Mutating a minibinder against CowN

The target is the N(2)-fixation sustaining protein CowN from Beijerinckia indica subsp. indica.

Target sequence: MTAQVDRYVSFKGIDWVGRSREIFARLQSHIDQANSPFWPYFTRQRKLAHSQGLDDLRVLHNYLPTLRELLENMGDLKTLGMLEELEQICM

Starting minibinder: NKLNPEKYSSRFARIAVIGVNYAEELGISEDKAFDIANYLFGLLSKLGKSEEEIIEYVKKALEAQ

In silico complex, binder last:
């Protein structure tokens, strides 16, 4: 139990942070392409959230319905899948 | 200066563009329009509201600013 709990906490902590980072790296491609009017607004909101002490996991959660819809519509099913996995585990 | 919502296949993008265009008519900032569109899209999509219904709520919320 203890070893499994320690491994679980460490694994989930690493996976959550790493998955958030990877999701944002992929979102950056869409932001750079300016393929939706949402992305400049989202970038400003992320900066604001960080200034208020909110991390990227919270940012993803706050915009989840919009992000899901945009990613599905753009056909970025890989990023959508990563986002849905992160939601299932920790949102 | 208006964006064309018909250029976007995404429901959210069309709703947001309509909201931004309407906010501009009212002298309201683009970011405020996106705030309202994002909040209402998230809430009302879960309730099964149509794109047209969400647009109406977004417009009403902007008028109340």
């Amino acid at each position: 139990m203890t070893a499994q709990v320690d491994r679980y906490v460490s694994f989930k902590g690493i996976d959550w942070v790493g998955r958030s980072r990877e999701i944002f790296a992929r979102l950056q491609s869409h932001i750079d392409q300016a393929n939706s009017p949402f992305w400049p607004y989202f970038t400003r909101q992320r900066k604001l959230a960080h200034s208020q002490g909110l991390d990227d996991l919270r940012v993803l959660h706050n915009y989840l319905p919009t992000l899901r819809e945009l990613l599905e519509n753009m056909g970025d099913l890989k990023t959508l899948g990563m986002l849905e996995e992160l939601e299932q585990i920790c949102m | 200066n208006k964006l064309n919502p018909e250029k976007y296949s995404s429901r959210f993008a069309r709703i947001a563009v309509i909201g931004v265009n309407y906010a501009e008519e009212l002298g309201i900032s683009e970011d405020k329009a996106f705030d309202i569109a994002n909040y209402l899209f998230g809430l009302l999509s879960k309730l099964g509201k149509s794109e047209e219904e969400i647009i109406e709520y977004v417009k009403k919320a902007l008028e109340a600013q």

Every structure and binding outcome here is a computed prediction, and none has been measured.

After D31Y/F41T, does the binder hold CowN more or less avidly?

Prediction: Far less avidly, it seems. In the starting design, our first template, binder Asp31 rests against target Tyr41 and forms a salt bridge with target Arg44, while binder Phe41 covers target Pro65, Thr66 and Glu69. The variant has no reliable docking position. Losing either the charge or the broad ring could be responsible, and neither mutation is kept.

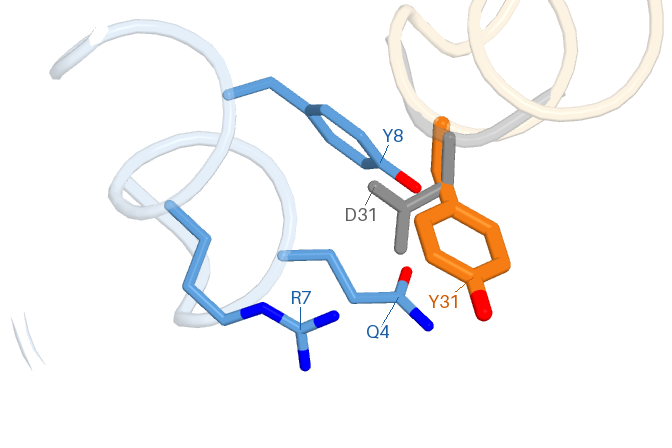
D31Y near target Gln4, Arg7 and Tyr8, with the old binder laid onto the new pose, the old side chain gray, the new one orange and target residues blue. The close-ups each come from a single predicted structure, whose polar contacts are dashed; a bond that most other predictions lack is treated as absent in the text.

Is the F34V variant better, worse or the same as the template?

Prediction: Much worse. Binder Phe34, on the second helix, nestles against target Pro37, Phe38 and Tyr41. With valine, the binder cannot be placed with confidence. Valine is also hydrophobic, but it is probably too short to fill this space, and its branching next to the backbone suits a helix poorly.

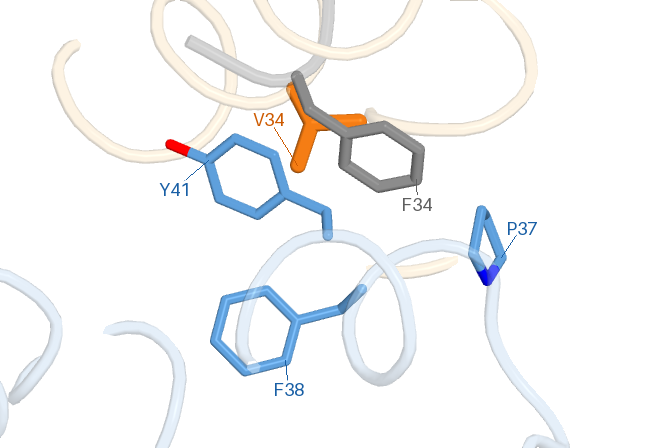
F34V beside target Pro37, Phe38 and Tyr41.

Does R11K/G42F damage binding to the target?

Prediction: It does, severely. Binder Arg11 hydrogen-bonds to target Glu69 through its backbone, and binder Gly42 just grazes target Pro65. No convincing complex emerges for the variant. Lysine keeps the charge and could make the same backbone bond, so crowding by the new ring is the likelier cause, though neither mutation is tested alone.

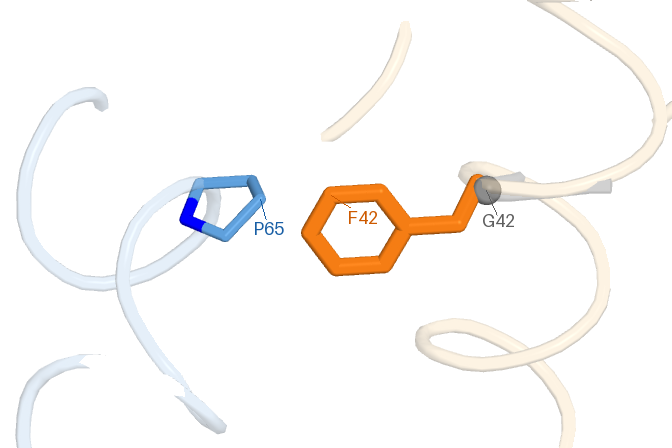
G42F near target Pro65, with the old binder overlaid on the new pose.

Suppose we swap in F34I/D35W. Is that an upgrade for binding?

Prediction: No, a downgrade. Binder Ile34 still meets target Pro37 and Tyr41 but misses Phe38. Binder Asp35 both hydrogen-bonds to and lies against target Tyr41, whereas tryptophan hardly reaches it. Elsewhere, binder Phe12 loses its backbone bond to target Glu69. The missing hydrogen bonds may matter, but the two mutations cannot be judged separately.

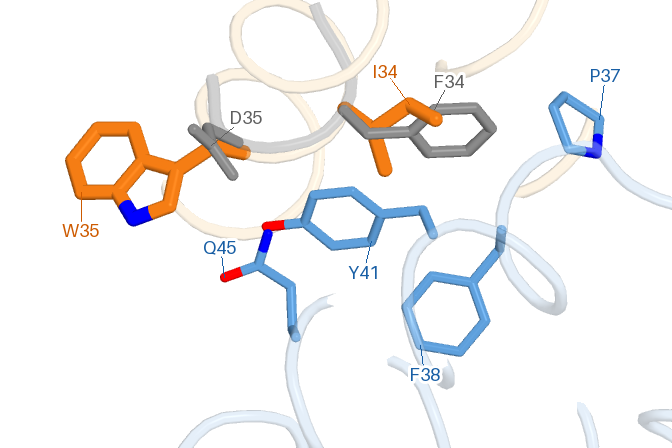
F34I/D35W with target Pro37, Phe38, Tyr41 and Gln45.

Up, down or flat: where does binding go after F34Y?

Prediction: Down. Binder Tyr34 stays against target Pro37 and Tyr41 and adds a hydrogen bond to the Pro37 backbone. However, it leaves target Phe38, and binder Asp31 no longer leans on target Tyr41. The new bond may not repay the cost of putting a hydroxyl into a largely nonpolar patch. The starting design remains the template.

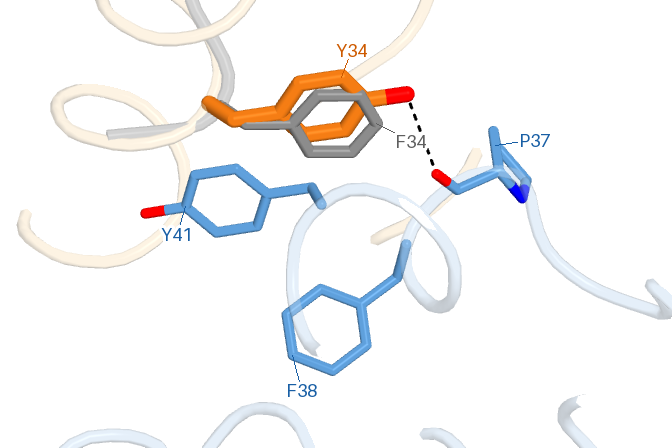
F34Y beside target Pro37, Phe38 and Tyr41.

If F41Y is made, is the result a stronger or weaker binder?

Prediction: Stronger. The binder's new tyrosine covers target Pro65, Thr66 and Glu69 just as phenylalanine does, and nearby binder Asn38 gains a hydrogen bond to the backbone of target Asn62. The added hydroxyl makes no hydrogen bond to the target, so the benefit may come from a subtle change in how the helix sits. This variant becomes the template.

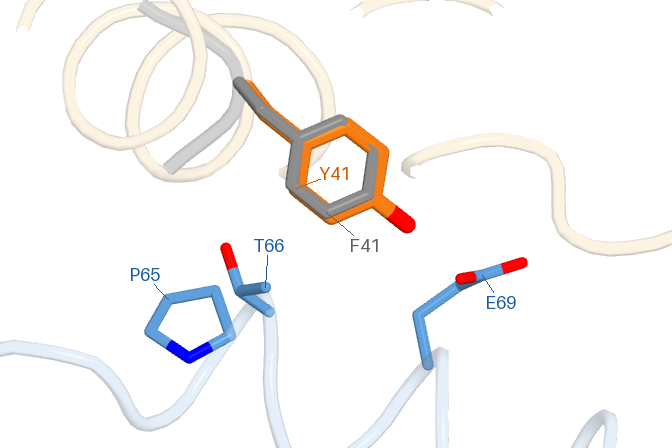
F41Y against target Pro65, Thr66 and Glu69.

After S9R, does the binder grip the target more or less avidly?

Prediction: Much less avidly, it appears. In the template, binder loop residue Ser9 hydrogen-bonds to target Asn73 through both its backbone and its side chain. Arginine only brushes Asn73, and neighboring binder Ser10 loses its hold on that residue too. A new contact between binder Ala13 and target Pro37 does not compensate. Serine's small size probably lets the loop lie close enough to bond.

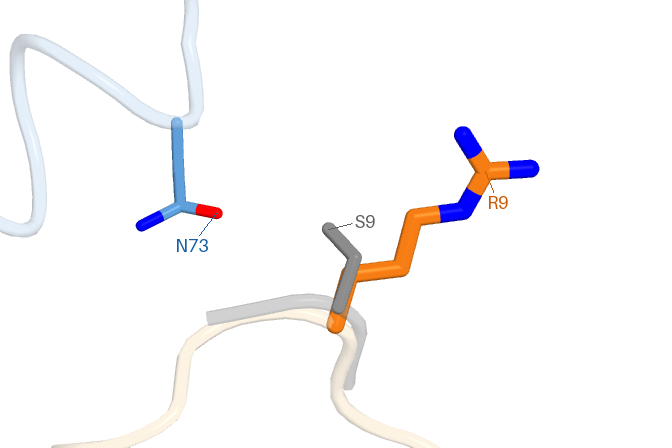
S9R next to target Asn73.

Is S9L/D31T better, worse or the same as the template for binding?

Prediction: Far worse. Leucine cannot make the side-chain bond from binder Ser9 to target Asn73, and threonine lacks the charge that pairs binder Asp31 with target Arg44. With two polar anchors removed together, the binder's placement becomes uncertain, and the blame cannot be divided.

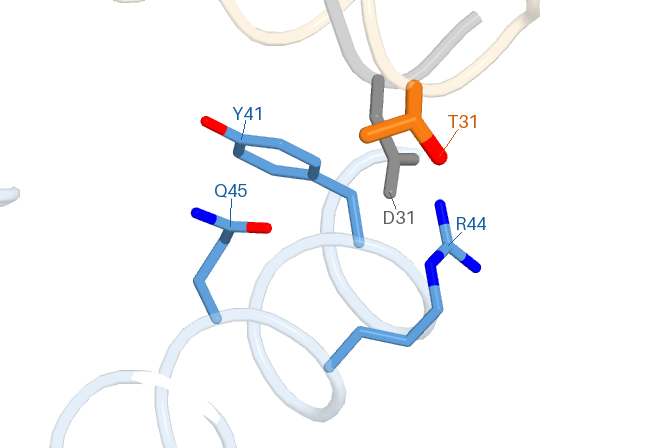
D31T with target Tyr41, Arg44 and Gln45.

Does Y8F/Y41M harm binding to CowN?

Prediction: It does, and binding suffers greatly. Binder position 8 touches target Pro37 with either ring, but binder Met41 only skims target Pro65, Thr66 and Glu69. Binder Ser9 and Ser10 also lose hydrogen bonds to the target, although binder Arg11 gains a salt bridge with target Glu69. A flexible methionine may be a poor substitute for a flat ring, but Y8F could also disturb the loop. The F41Y design stays as the template.

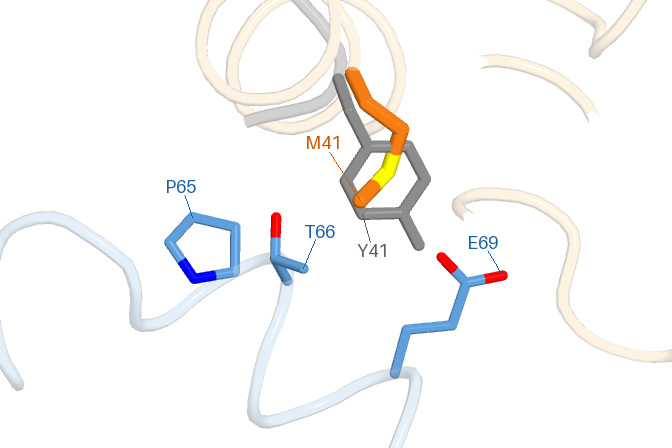
Y41M against target Pro65, Thr66 and Glu69.

Suppose we bring in F34L/Y41F. Would that be an upgrade?

Prediction: Yes, an upgrade. Binder Leu34 contacts target Pro37 and Tyr41 but gives up Phe38, and the restored binder Phe41 covers the same patch as the tyrosine. Binder Phe12 gains target Leu70, while binder Ser10 and Phe12 lose hydrogen bonds, so the contacts do not readily explain the gain.

This variant becomes the template. It differs from the start only by F34L, so leucine is favored over phenylalanine in that setting. Unlike valine and isoleucine, it branches farther from the backbone, which may suit the helix.

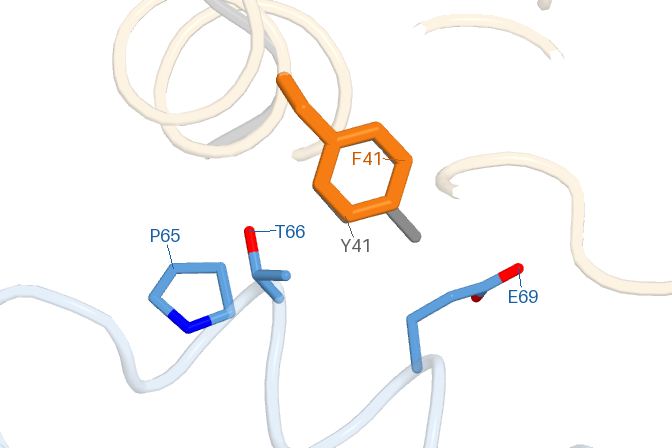
Y41F against target Pro65, Thr66 and Glu69.

Is binding up, down or flat after S10L/F12T/L34Y?

Prediction: Sharply down. In the template, binder Ser10 touches target Asn73, binder Phe12 sits among target Phe38, Thr66 and Leu70, and binder Leu34 meets target Pro37 and Tyr41. The variant finds no dependable fit. Tyrosine at 34 has already fared poorly, and shrinking Phe12 or enlarging Ser10 may add to the damage.

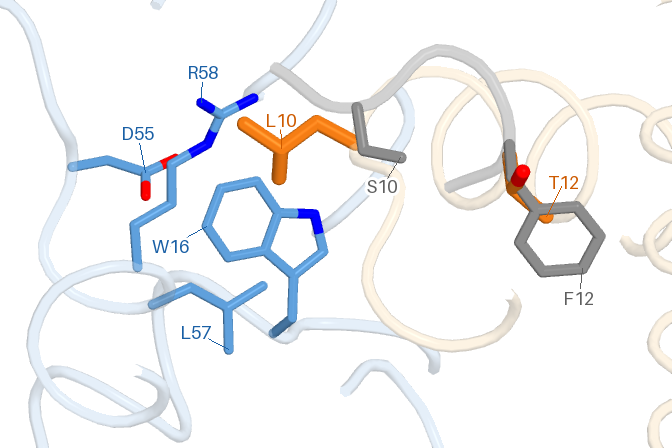
S10L/F12T near target Trp16, Asp55, Leu57 and Arg58, with the old binder overlaid on the new pose.

If D31I/L34E/N38M is made, would you call the binder stronger or weaker?

Prediction: Much weaker. The mutations remove binder Asp31's salt bridge to target Arg44 and put a charge where binder Leu34 meets target Pro37 and Tyr41. Methionine also cannot reproduce binder Asn38's hydrogen bonds to target Thr66 and the Asn62 backbone. Any of these could explain why the modelled complex is unreliable, and the template is unchanged.

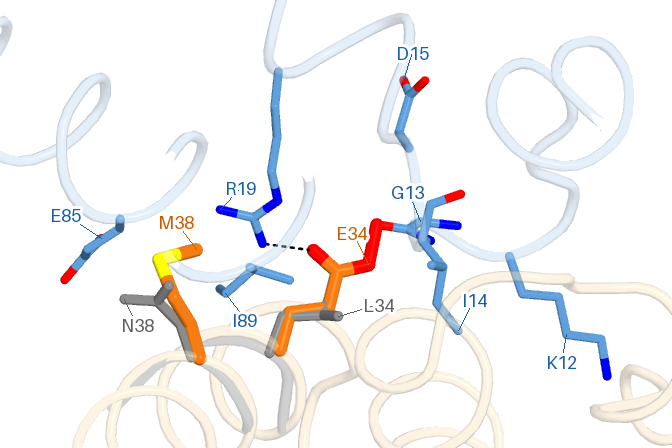
L34E/N38M near target Lys12, Ile14, Asp15, Arg19, Glu85 and Ile89, with the old binder overlaid on the new pose.

After R11P/A13T/L47Q, does the binder engage CowN more or less avidly?

Prediction: More avidly, it seems. Binder Ala13 scarcely reaches target Ser36, whereas threonine presses against it and forms a hydrogen bond. Binder Pro11 has no backbone NH and gives up Arg11's bond to target Glu69, but binder Ser10 regains its own bond to that glutamate. Binder Phe12 leaves target Leu70, and binder position 47 has no lasting target contact either way.

The threonine bond is an appealing explanation, though proline may also steady the start of the first helix. No mutation is isolated, and all three pass into the new template.

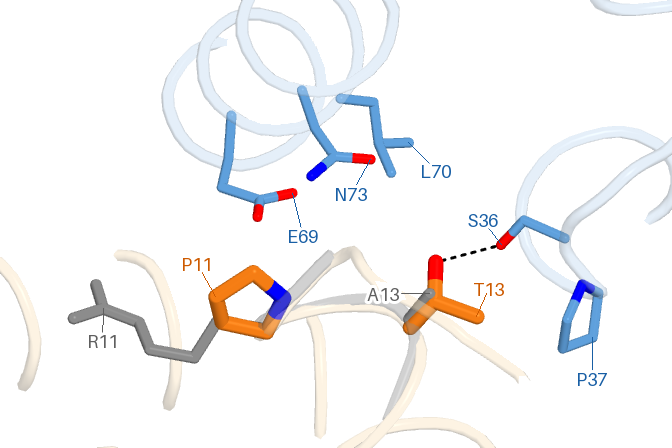
R11P/A13T with target Ser36, Pro37, Glu69, Leu70 and Asn73.

Is the G19A/L34F variant better, worse or the same as this template?

Prediction: About the same. Binder Leu34 now contacts only target Tyr41, while phenylalanine also reaches Pro37 and Phe38. Binder position 19 makes no consistent contact before or after. Binder Leu3, Tyr8 and Thr13 pick up target Pro37, but binder Val17 leaves it, and some packing on target Ser36 and Tyr41 is lost. The gains and losses appear to cancel, and the template keeps Gly19 and Leu34.

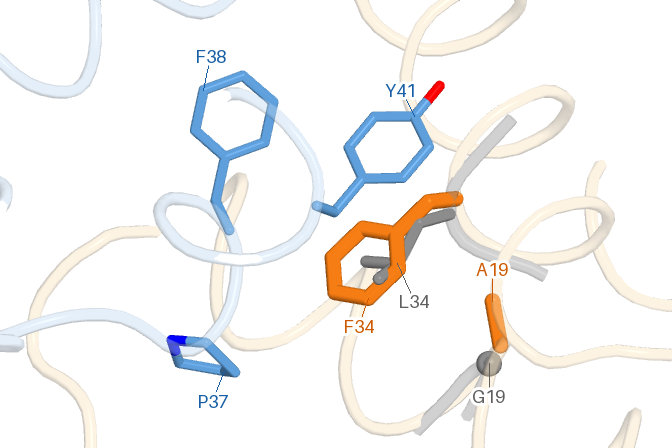
G19A/L34F with target Pro37, Phe38 and Tyr41.

Does S9H/S10R/F12Y damage binding?

Prediction: It does, badly. Binder Ser9 and Ser10 hydrogen-bond to target Asn73 and Glu69 respectively, and binder Phe12 lies against target Phe38 and Thr66. With all three enlarged, no trustworthy binding arrangement appears. This fits the earlier sensitivity of Ser9, though any of the mutations could contribute.

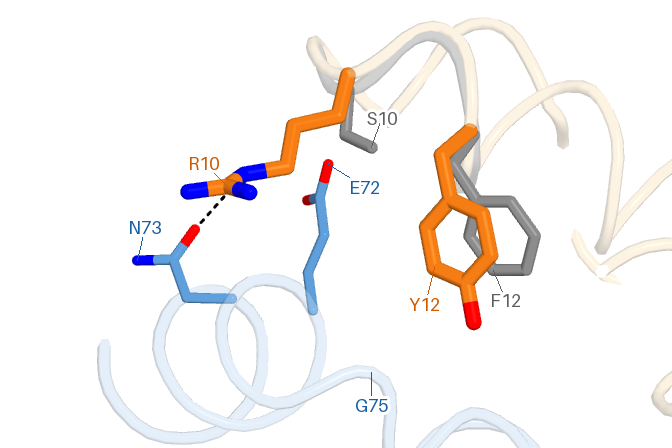
S10R/F12Y near target Glu72, Asn73 and Gly75, with the old binder overlaid on the new pose.

Suppose we swap in F12H. Is that an upgrade for binding?

Prediction: No, a downgrade. Binder His12 keeps phenylalanine's contacts with target Phe38 and Thr66, reaches Glu69 and adds a hydrogen bond to Thr66. Binder Leu34 and Asn38 gain some packing too, but binder Ser9 loses its backbone bond to target Asn73. Burying a more polar ring and disturbing the loop may cost more than the new contacts return.

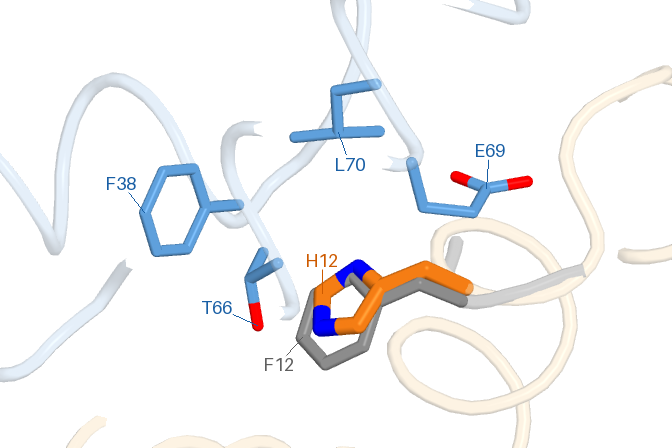
F12H among target Phe38, Thr66, Glu69 and Leu70.

The best design overall carries R11P/A13T/F34L/L47Q. It is predicted to bind far better than the start, and its interface is modelled with confidence.

Final sequence: NKLNPEKYSSPFTRIAVIGVNYAEELGISEDKALDIANYLFGLLSKQGKSEEEIIEYVKKALEAQ

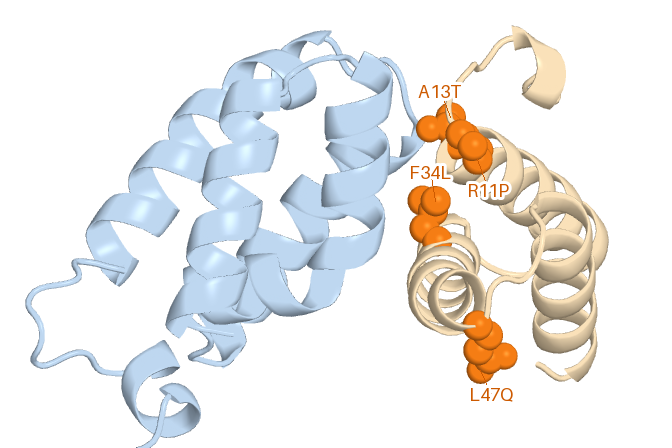
The whole final complex, with CowN pale blue, the binder pale orange and the side chains changed by R11P/A13T/F34L/L47Q as orange spheres.

The predictions favor a binder with hydrophobic side chains at positions 12, 34 and 41. Position 12 does best as phenylalanine against target Phe38 and Thr66. Position 34 suits leucine against target Tyr41, with phenylalanine comparable in a later variant that also carries G19A. Position 41 suits an aromatic ring, phenylalanine or tyrosine, over target Pro65, Thr66 and Glu69.

Around these, the favored design places short polar side chains. Binder Ser9 and Ser10 bond to target Asn73 and Glu69, binder Thr13 to target Ser36, binder Asp31 and Asp35 to target Arg44 and Tyr41, and binder Asn38 to target Asn62 and Thr66. The evidence is clearest for Ser9, since the others change only in combinations.

The predictions argue against bulk at binder position 9, valine or tyrosine at 34, and histidine at 12. More tentatively, they discourage removing the charge at 31, giving up the ring at 41 or crowding position 42. An extra hydrogen bond is not enough reason to make a hydrophobic anchor more polar: F34Y and F12H each add one, and each is predicted to weaken binding.